Q: What is the target, and where does the binder sit on it?

A: It is an ABM domain-containing protein from Actinomycetota. The binder, a nanobody, sits on a mostly helical surface that mixes small, uncharged side chains with charged ones. All structures and binding effects here are computed, not measured in a laboratory.

Q: Here is the target sequence: MFALLVRFSVRAGHEDAFDTLVAETLAAITTGEPDTIVYASHTQAGEPSVRVFYECYRNHDAFQAHEAAPHTRRFLAERAQHLASPPQVLTLTPVAGAIDGRPLRGDGAAR

And here is the starting nanobody: QVQLQESGGGLVQPGGSLRLSCAASGFSDRNAVLSWVRQAPGEGREWVSFIIPRDDSTYYADSVKGRFTIARDNVKNTLYLLMDSLKSDDTAVYYCAKVDIENGRVAAAYWGQGTQVTVSS

Backbone model:
Amino acid sequence: MFALLVRFSVRAGHEDAFDTLVAETLAAITTGEPDTIVYASHTQAGEPSVRVFYECYRNHDAFQAHEAAPHTRRFLAERAQHLASPPQVLTLTPVAGAIDGRPLRGDGAAR
Amino acid sequence: QVQLQESGGGLVQPGGSLRLSCAASGFSDRNAVLSWVRQAPGEGREWVSFIIPRDDSTYYADSVKGRFTIARDNVKNTLYLLMDSLKSDDTAVYYCAKVDIENGRVAAAYWGQGTQVTVSS
């Protein structure tokens, strides 16, 4: 498995537009990316203009497929107008996890 | 509950054309993502095309680019897939899908029951 943590600083007043752009991207992920295990946006307490993404892919090839997808390229092209600064990115190697009460595995399937 | 109904599938020769329709009942879909997804026998689902109603942008899988066109009639709340230059590899059940967005979140996803497209010589 391959994972990312991404912190976005959204320009004040752009939060709704940024969240809409993300939701459109996520909708396309749910119909077109079977190997994307998790793609989740979070707010951070006390930080109304911050969004933190957790992303988990079956493997590096799944991540590359996500990055090449038209909806992802659209997101990457359009997000800059809503950001106060470049995103902060942490690349992660998953050690252990569970989803829906089942262990995560390298292929993203619960056993 | 929103119901999606596909129509327009059928048997066609290679090189032929079809127009698929997906009628949605009960709502406007400006805050949605509308898509066509297909599944050939014994295979997983493959996305085909989607449209973002908010800005009318359209996207296609490489396997159909230049041959298929996604379109929407805003008055009728109907999604179309215009398929030209059909190949045997396009044989599949075609599903429309609607993913609603509310407050920056995926709120609901709806799928039709599918329409069969068969391309054979």
């Amino acid at each position: 498995m391959f994972a990312l943590l991404v912190r976005f600083s959204v320009r004040a007043g752009h939060e709704d537009a940024f969240d809409t752009l993300v939701a459109e991207t996520l909708a396309a992920i749910t119909t077109g990316e079977p190997d994307t295990i998790v793609y989740a946006s979070h707010t951070q307490a006390g930080e109304p203009s911050v969004r933190v993404f957790y992303e988990c892919y079956r493997n590096h090839d799944a991540f590359q497929a996500h990055e090449a997808a038209p909806h992802t390229r659209r997101f990457l092209a359009e997000r800059a107008q809503h950001l106060a600064s470049p995103p902060q990115v942490l690349t992660l190697t998953p050690v252990a996890g569970a989803i829906d009460g089942r262990p995560l595995r390298g292929d993203g399937a619960a056993r | 509950q929103v119901q999606l109904q596909e129509s327009g599938g059928g048997l066609v020769q290679p090189g032929g054309s079809l127009r698929l329709s997906c009628a949605a009942s009960g709502f406007s879909d400006r805050n949605a993502v509308l898509s066509w997804v297909r599944q050939a026998p014994g295979e997983g689902r493959e996305w085909v095309s989607f449209i973002i109603p908010r800005d009318d942008s359209t996207y296609y899988a490489d396997s159909v680019k230049g041959r298929f066109t996604i379109a929407r009639d805003n008055v009728k709340n109907t999604l179309y897939l215009l398929m030209d230059s059909l190949k045997s590899d396009d044989t599949a059940v075609y599903y429309c899908a609607k993913v609603d967005i509310e407050n920056g979140r995926v709120a609901a996803a709806y799928w039709g029951q599918g329409t069969q497209v068969t391309v054979s010589s």

Numbering each chain sequentially, with no antibody scheme, what holds the two together?

A: In the binder's CDR1, V33 rests against target E24 and A27. In CDR2, F50 meets target A28 and H71, I52 lies against E24 and R74, and Y59 touches P70 and hydrogen-bonds to R74. Binder R54 forms a salt bridge with target E24, as binder D55 does with R74.

In CDR3, V99, I101 and V106 together cover target A23, E24, L26 and A27. From the framework, W47 reaches target G32 and P70, and W111 reaches T31.

Q: Where does a design with binder edits I52->Q and R105->N belong: stronger binder, weaker binder, or no change?

A: Weaker binder, by prediction. Binder I52 lies against target E24 and R74, while R105 in CDR3 only grazes target A23. The variant cannot be placed reliably, so its contacts are unknown. Isoleucine may suit the hydrocarbon stems of those charged residues better than polar glutamine does, but neither edit can be singled out.

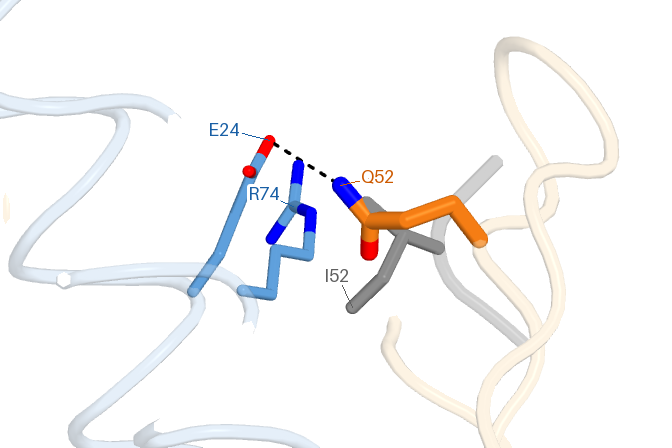
Binder edit I52->Q beside target E24 and R74, with the old side chain gray, the new one orange and target residues blue. Throughout, dashed lines are the polar contacts of just the one model drawn; the text goes by what most predictions agree on, which may be fewer bonds.

Q: Tell me whether S35->H with F50->N affects how the binder binds the target.

A: It doesn't appear to in the predictions, so the start remains the best design so far. In CDR1, S35 only brushes target T31, whereas H35 hydrogen-bonds to it and fits against A27 and A28. Meanwhile, the smaller N50 gives up the ring's contact with target H71 and hardly reaches A28. A gain at one position may offset a loss at the other.

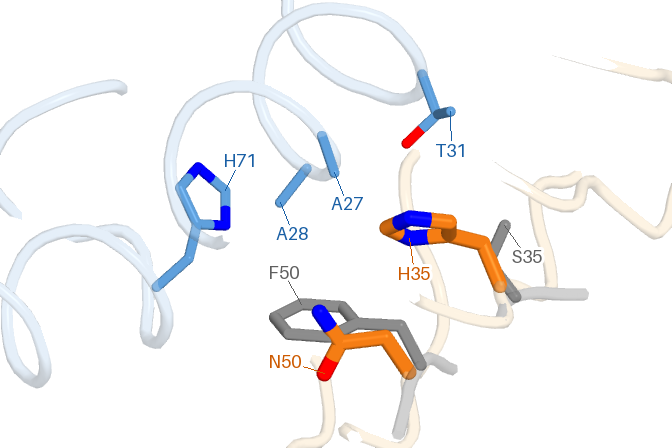
Binder edits S35->H and F50->N with target A27, A28, T31 and H71.

Q: Label the design with Y59->V and V106->Y as gain, loss, or neutral for binding.

A: Neutral, as computed, and neither edit is kept. Binder V59 still touches target P70 but loses the tyrosine's packing and hydrogen bond with R74, and binder I52 also slips off R74. In CDR3, Y106 retains target L26 and adds A27. This too may be an even trade.

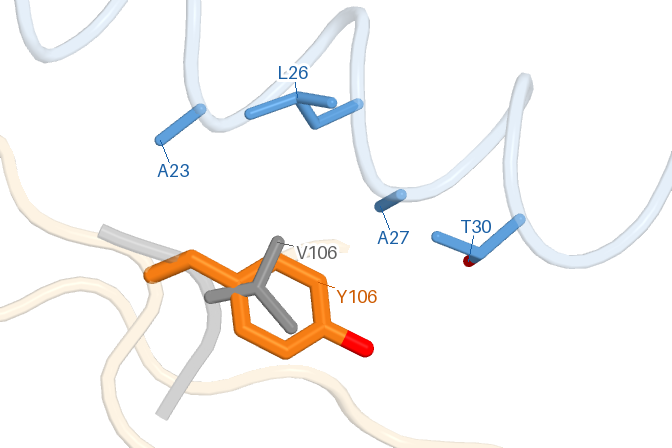
Binder edit V106->Y with target A23, L26, A27 and T30.

Q: Suppose F50->N and V106->I are present. Does the nanobody become a poorer binder?

A: No, it is predicted to be a better one, and this becomes the best design so far. Isoleucine is one carbon larger than valine, and I106 extends the contact from target L26 to A27, a nonpolar patch that suits it. Binder N50 only skims target A28 and H71, where F50 sits snugly. The added packing is a plausible cause, though the paired edits leave the credit unsettled.

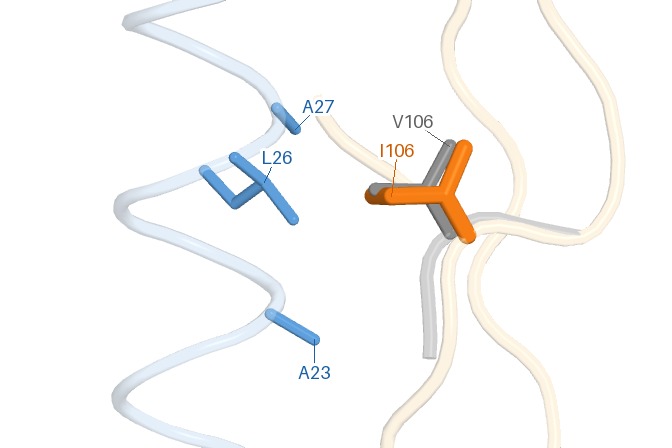
Binder edit V106->I with target A23, L26 and A27.

Q: Sort G104->Y into one of three bins: stronger binder, weaker binder, or no change.

A: Stronger binder, in the model, so Y104 joins the best design so far. With no side chain, G104 in CDR3 makes only faint contact with target D19, T20 and A23. Tyrosine lies along target D16, D19 and T20 and hydrogen-bonds to D16. A broad ring with a polar tip seems well matched to this polar stretch of helix. Elsewhere, binder D62 gains a salt bridge with target R73.

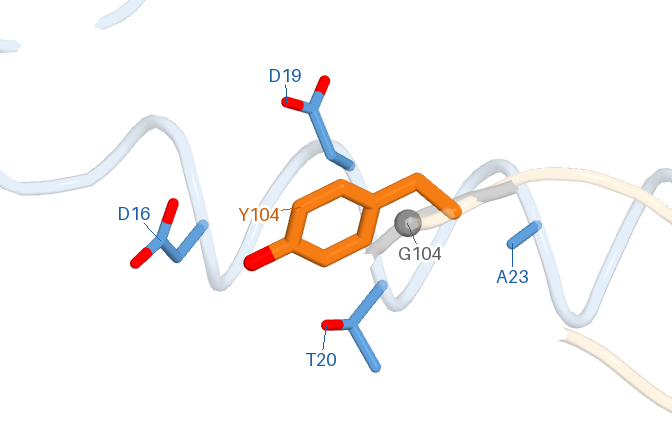
Binder edit G104->Y with target D16, D19, T20 and A23.

Q: Does Y104->K affect how the binder binds?

A: It seems to: predicted binding weakens, and Y104 stays. Lysine looks a natural partner for an acidic patch, and it does form a salt bridge with target D16, touch D19 and hydrogen-bond to T20. The contacts alone don't explain the loss. Possibly the ring covers that surface better, while a flexible, charged chain pays more to shed water and hold still.

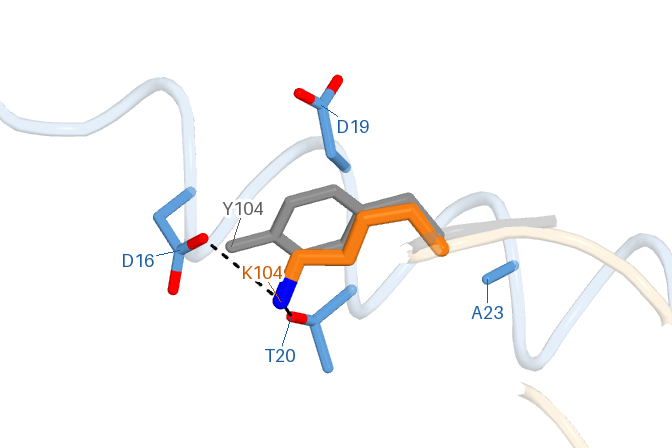
Binder edit Y104->K with target D16, D19, T20 and A23.

Q: Is the design with I52->D and V99->W a gain, a loss, or neutral?

A: A large predicted loss. Beforehand, binder I52 touches target E24 and R74, and V99 sits on target A27. Afterward, no trustworthy arrangement of the complex emerges. Aspartate would bring negative charge beside E24, and tryptophan may be too bulky for valine's space. Either or both could be responsible.

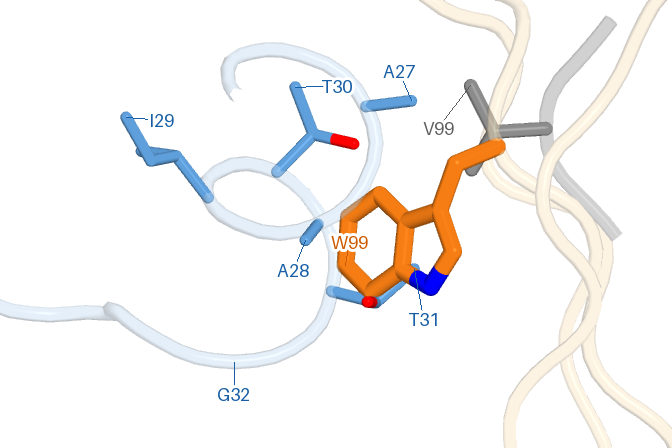
Binder edit V99->W, with the variant laid onto the earlier design's pose, beside target A27, A28, I29, T30, T31 and G32.

Q: Suppose the binder carries S57->L and I106->F. Is it a poorer binder?

A: Yes, a much poorer one is expected. Binder S57 in CDR2 only grazes target R74, while I106 fits against L26 and A27. The variant's position on the target is too uncertain to give new contacts. Both edits add bulk, so crowding is possible, but it cannot be traced to either one.

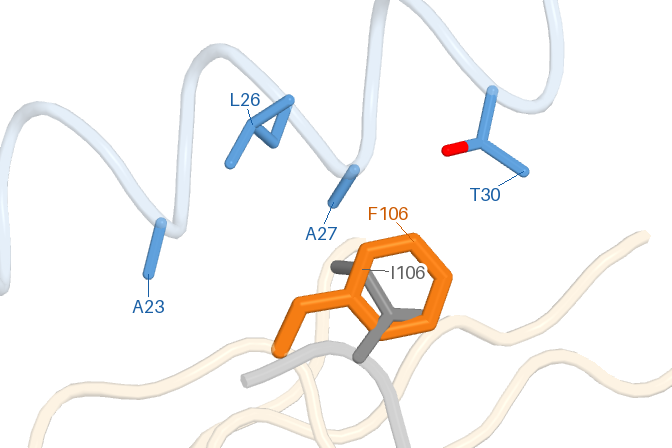
Binder edit I106->F with target A23, L26, A27 and T30.

Q: Which bin takes R54->K with S57->T: stronger binder, weaker binder, or no change?

A: Weaker binder, as modelled. Binder R54 leans on target T20 and pairs with E24, despite lying near the positive R74. Lysine keeps the salt bridge but loses T20. Binder T57 makes no lasting contact, and I52 loses target R74. Charge alone may not replace arginine's reach and flat tip, although the edit at 57 could share the blame.

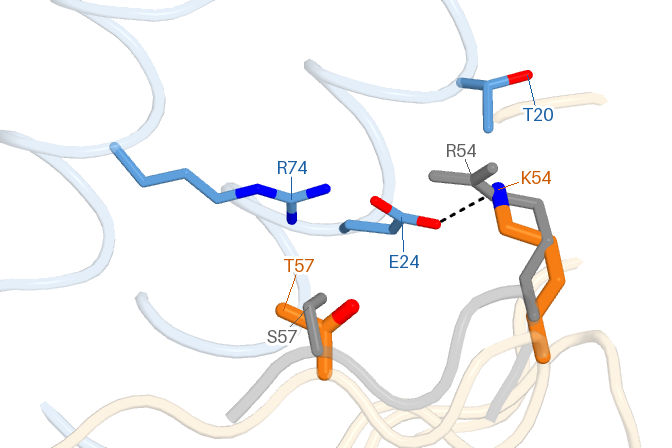
Binder edits R54->K and S57->T with target T20, E24 and R74.

Q: Tell me whether R54->Y alone affects binding.

A: It seems to: computed binding weakens sharply. Tyrosine scarcely reaches target E24, and both the salt bridge and the T20 contact disappear. Binder P53 now touches E24, and the like-charge pairing with target R74 is gone, but these apparently do not compensate.

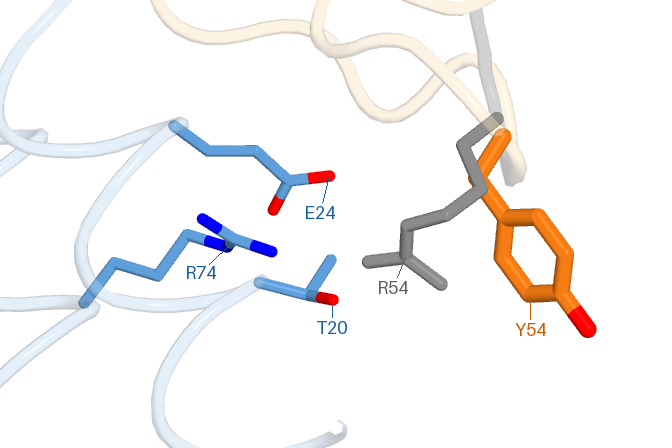
Binder edit R54->Y with target T20, E24 and R74.

Q: Label R54->A as gain, loss, or neutral.

A: Loss, and a large one by prediction. Alanine is short and uncharged, and holds no steady contact with target T20, E24 or anything else. Binder I52 also loses target R74. Since a small residue fares badly just as a large ring does, the likely problem is the missing arginine interactions more than crowding.

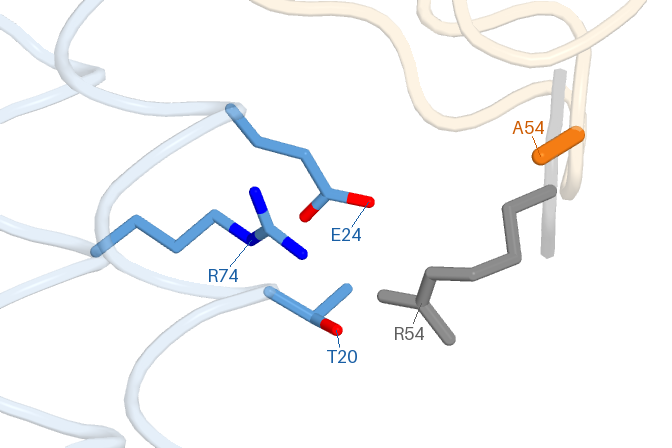
Binder edit R54->A with target T20, E24 and R74.

Q: Suppose R54->H is present. Does that make a poorer binder?

A: Yes, a poorer one in the predictions, so R54 stays. Histidine rests against target E24 without a salt bridge and misses T20. Binder P53 gains contact with E24 while V33 loses it. The drop is smaller than with tyrosine or alanine, perhaps because histidine, like lysine, still engages E24.

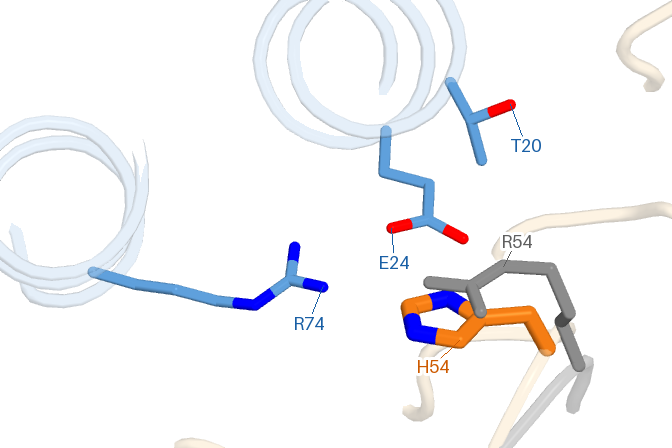
Binder edit R54->H with target T20, E24 and R74.

Q: Sort A32->L with Y104->K: stronger binder, weaker binder, or no change.

A: A much weaker binder, as computed. In CDR1, L32 reaches target A23 and A27, where A32 has no stable contact. But K104 loses the tyrosine's hold on target D16, D19 and T20. Binder D62, A97 and I101 also lose target R73, T31 and A23 respectively, though V33 gains A28. Y104->K alone costs less, which suggests that leucine adds harm, perhaps by shifting how the binder sits.

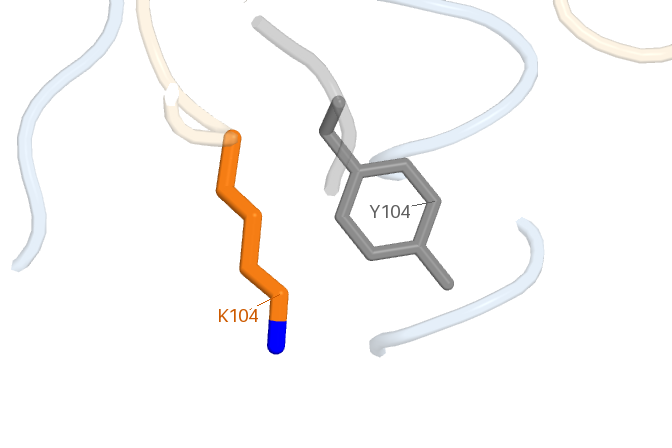
Binder edit Y104->K, with the old binder laid onto the new pose and no target residue near enough to draw.

Q: Do N50->F and A109->I together affect binding?

A: They seem to: predicted binding improves, and both enter the best design so far. The restored F50 settles against target H71, which N50 only skims. In CDR3, A109 has no consistent contact, whereas the longer I109 reaches target T30, whose methyl group offers a nonpolar partner. Both edits add packing, and their shares cannot be separated.

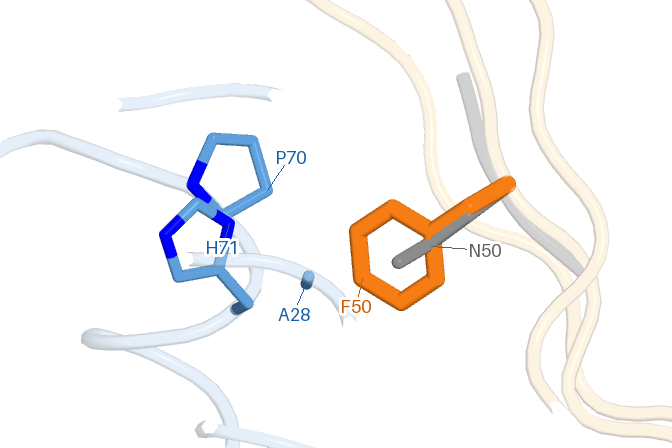
Binder edit N50->F with target A28, P70 and H71.

Q: How would you label A97->Y with I106->V: gain, loss, or neutral?

A: Loss, according to the model. Binder Y97, at the base of CDR3, touches target T31 as A97 does, and V106 still meets L26 and A27. However, binder W111 loses its contact with T31. The tyrosine may displace it, or valine may fill its own space less well.

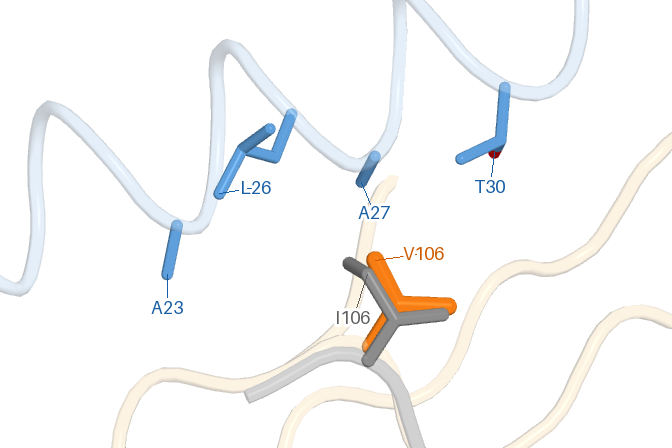
Binder edit I106->V with target A23, L26, A27 and T30.

Q: Suppose A97->R is present. Is the binder poorer for it?

A: Yes, it is expected to be poorer, and A97 stays. Arginine keeps the contact with target T31 and adds hydrogen bonds to T30 and T31. Yet binder I101 loses target A27, Y104 loses T20, and I109 loses T30. New contacts from binder W47 to T31 and a salt bridge from D55 to R74 do not make up for it. As with tyrosine, bulk here may disturb neighboring packing.

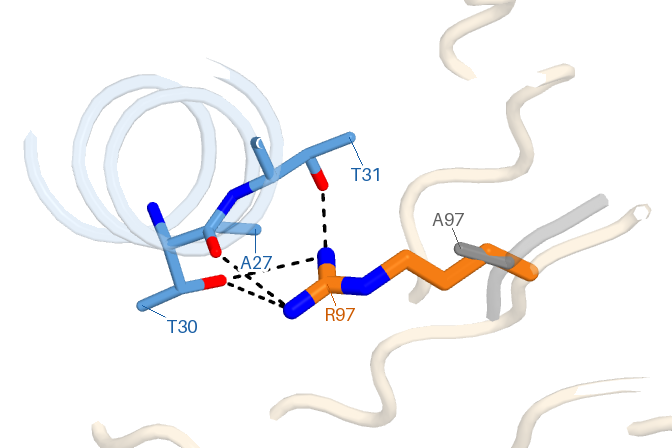
Binder edit A97->R with target A27, T30 and T31.

Q: Which design is best overall?

A: The one carrying G104->Y, V106->I and A109->I, with position 50 back to phenylalanine. It is predicted to bind far better than the start, with moderate confidence in the modelled interface.

Its sequence is: QVQLQESGGGLVQPGGSLRLSCAASGFSDRNAVLSWVRQAPGEGREWVSFIIPRDDSTYYADSVKGRFTIARDNVKNTLYLLMDSLKSDDTAVYYCAKVDIENYRIAAIYWGQGTQVTVSS

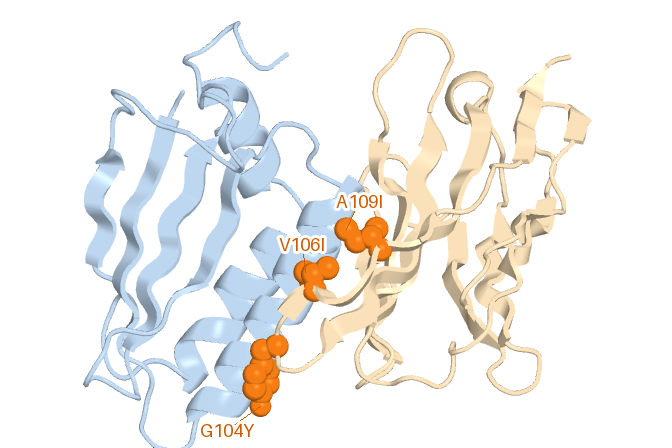
The whole final complex, with the target pale blue, the binder pale orange and side chains that differ from the start as orange spheres.

Q: What does this target want from a binder?

A: The predictions favor a CDR3 that lies closely along the target's helix: tyrosine at 104 against target D16, D19 and T20, and medium-sized nonpolar side chains at 99, 101, 106 and 109 over target A23, L26, A27 and T30. A small residue at binder 97 appears to leave room for that packing and for W111 on target T31.

In CDR2, they favor arginine at 54, which combines a salt bridge to target E24 with contact on T20. The best design also keeps nonpolar I52 against target E24 and R74, and F50 against H71, although position 50 seems more tolerant.

They disfavor replacing binder R54, putting lysine at 104, or enlarging 97. Polar residues at 52, bulk at 32 or 99, and L57 with F106 also look unfavorable, though that evidence comes only from paired edits. An extra hydrogen bond or salt bridge does not ensure better predicted binding, especially when it costs packing nearby.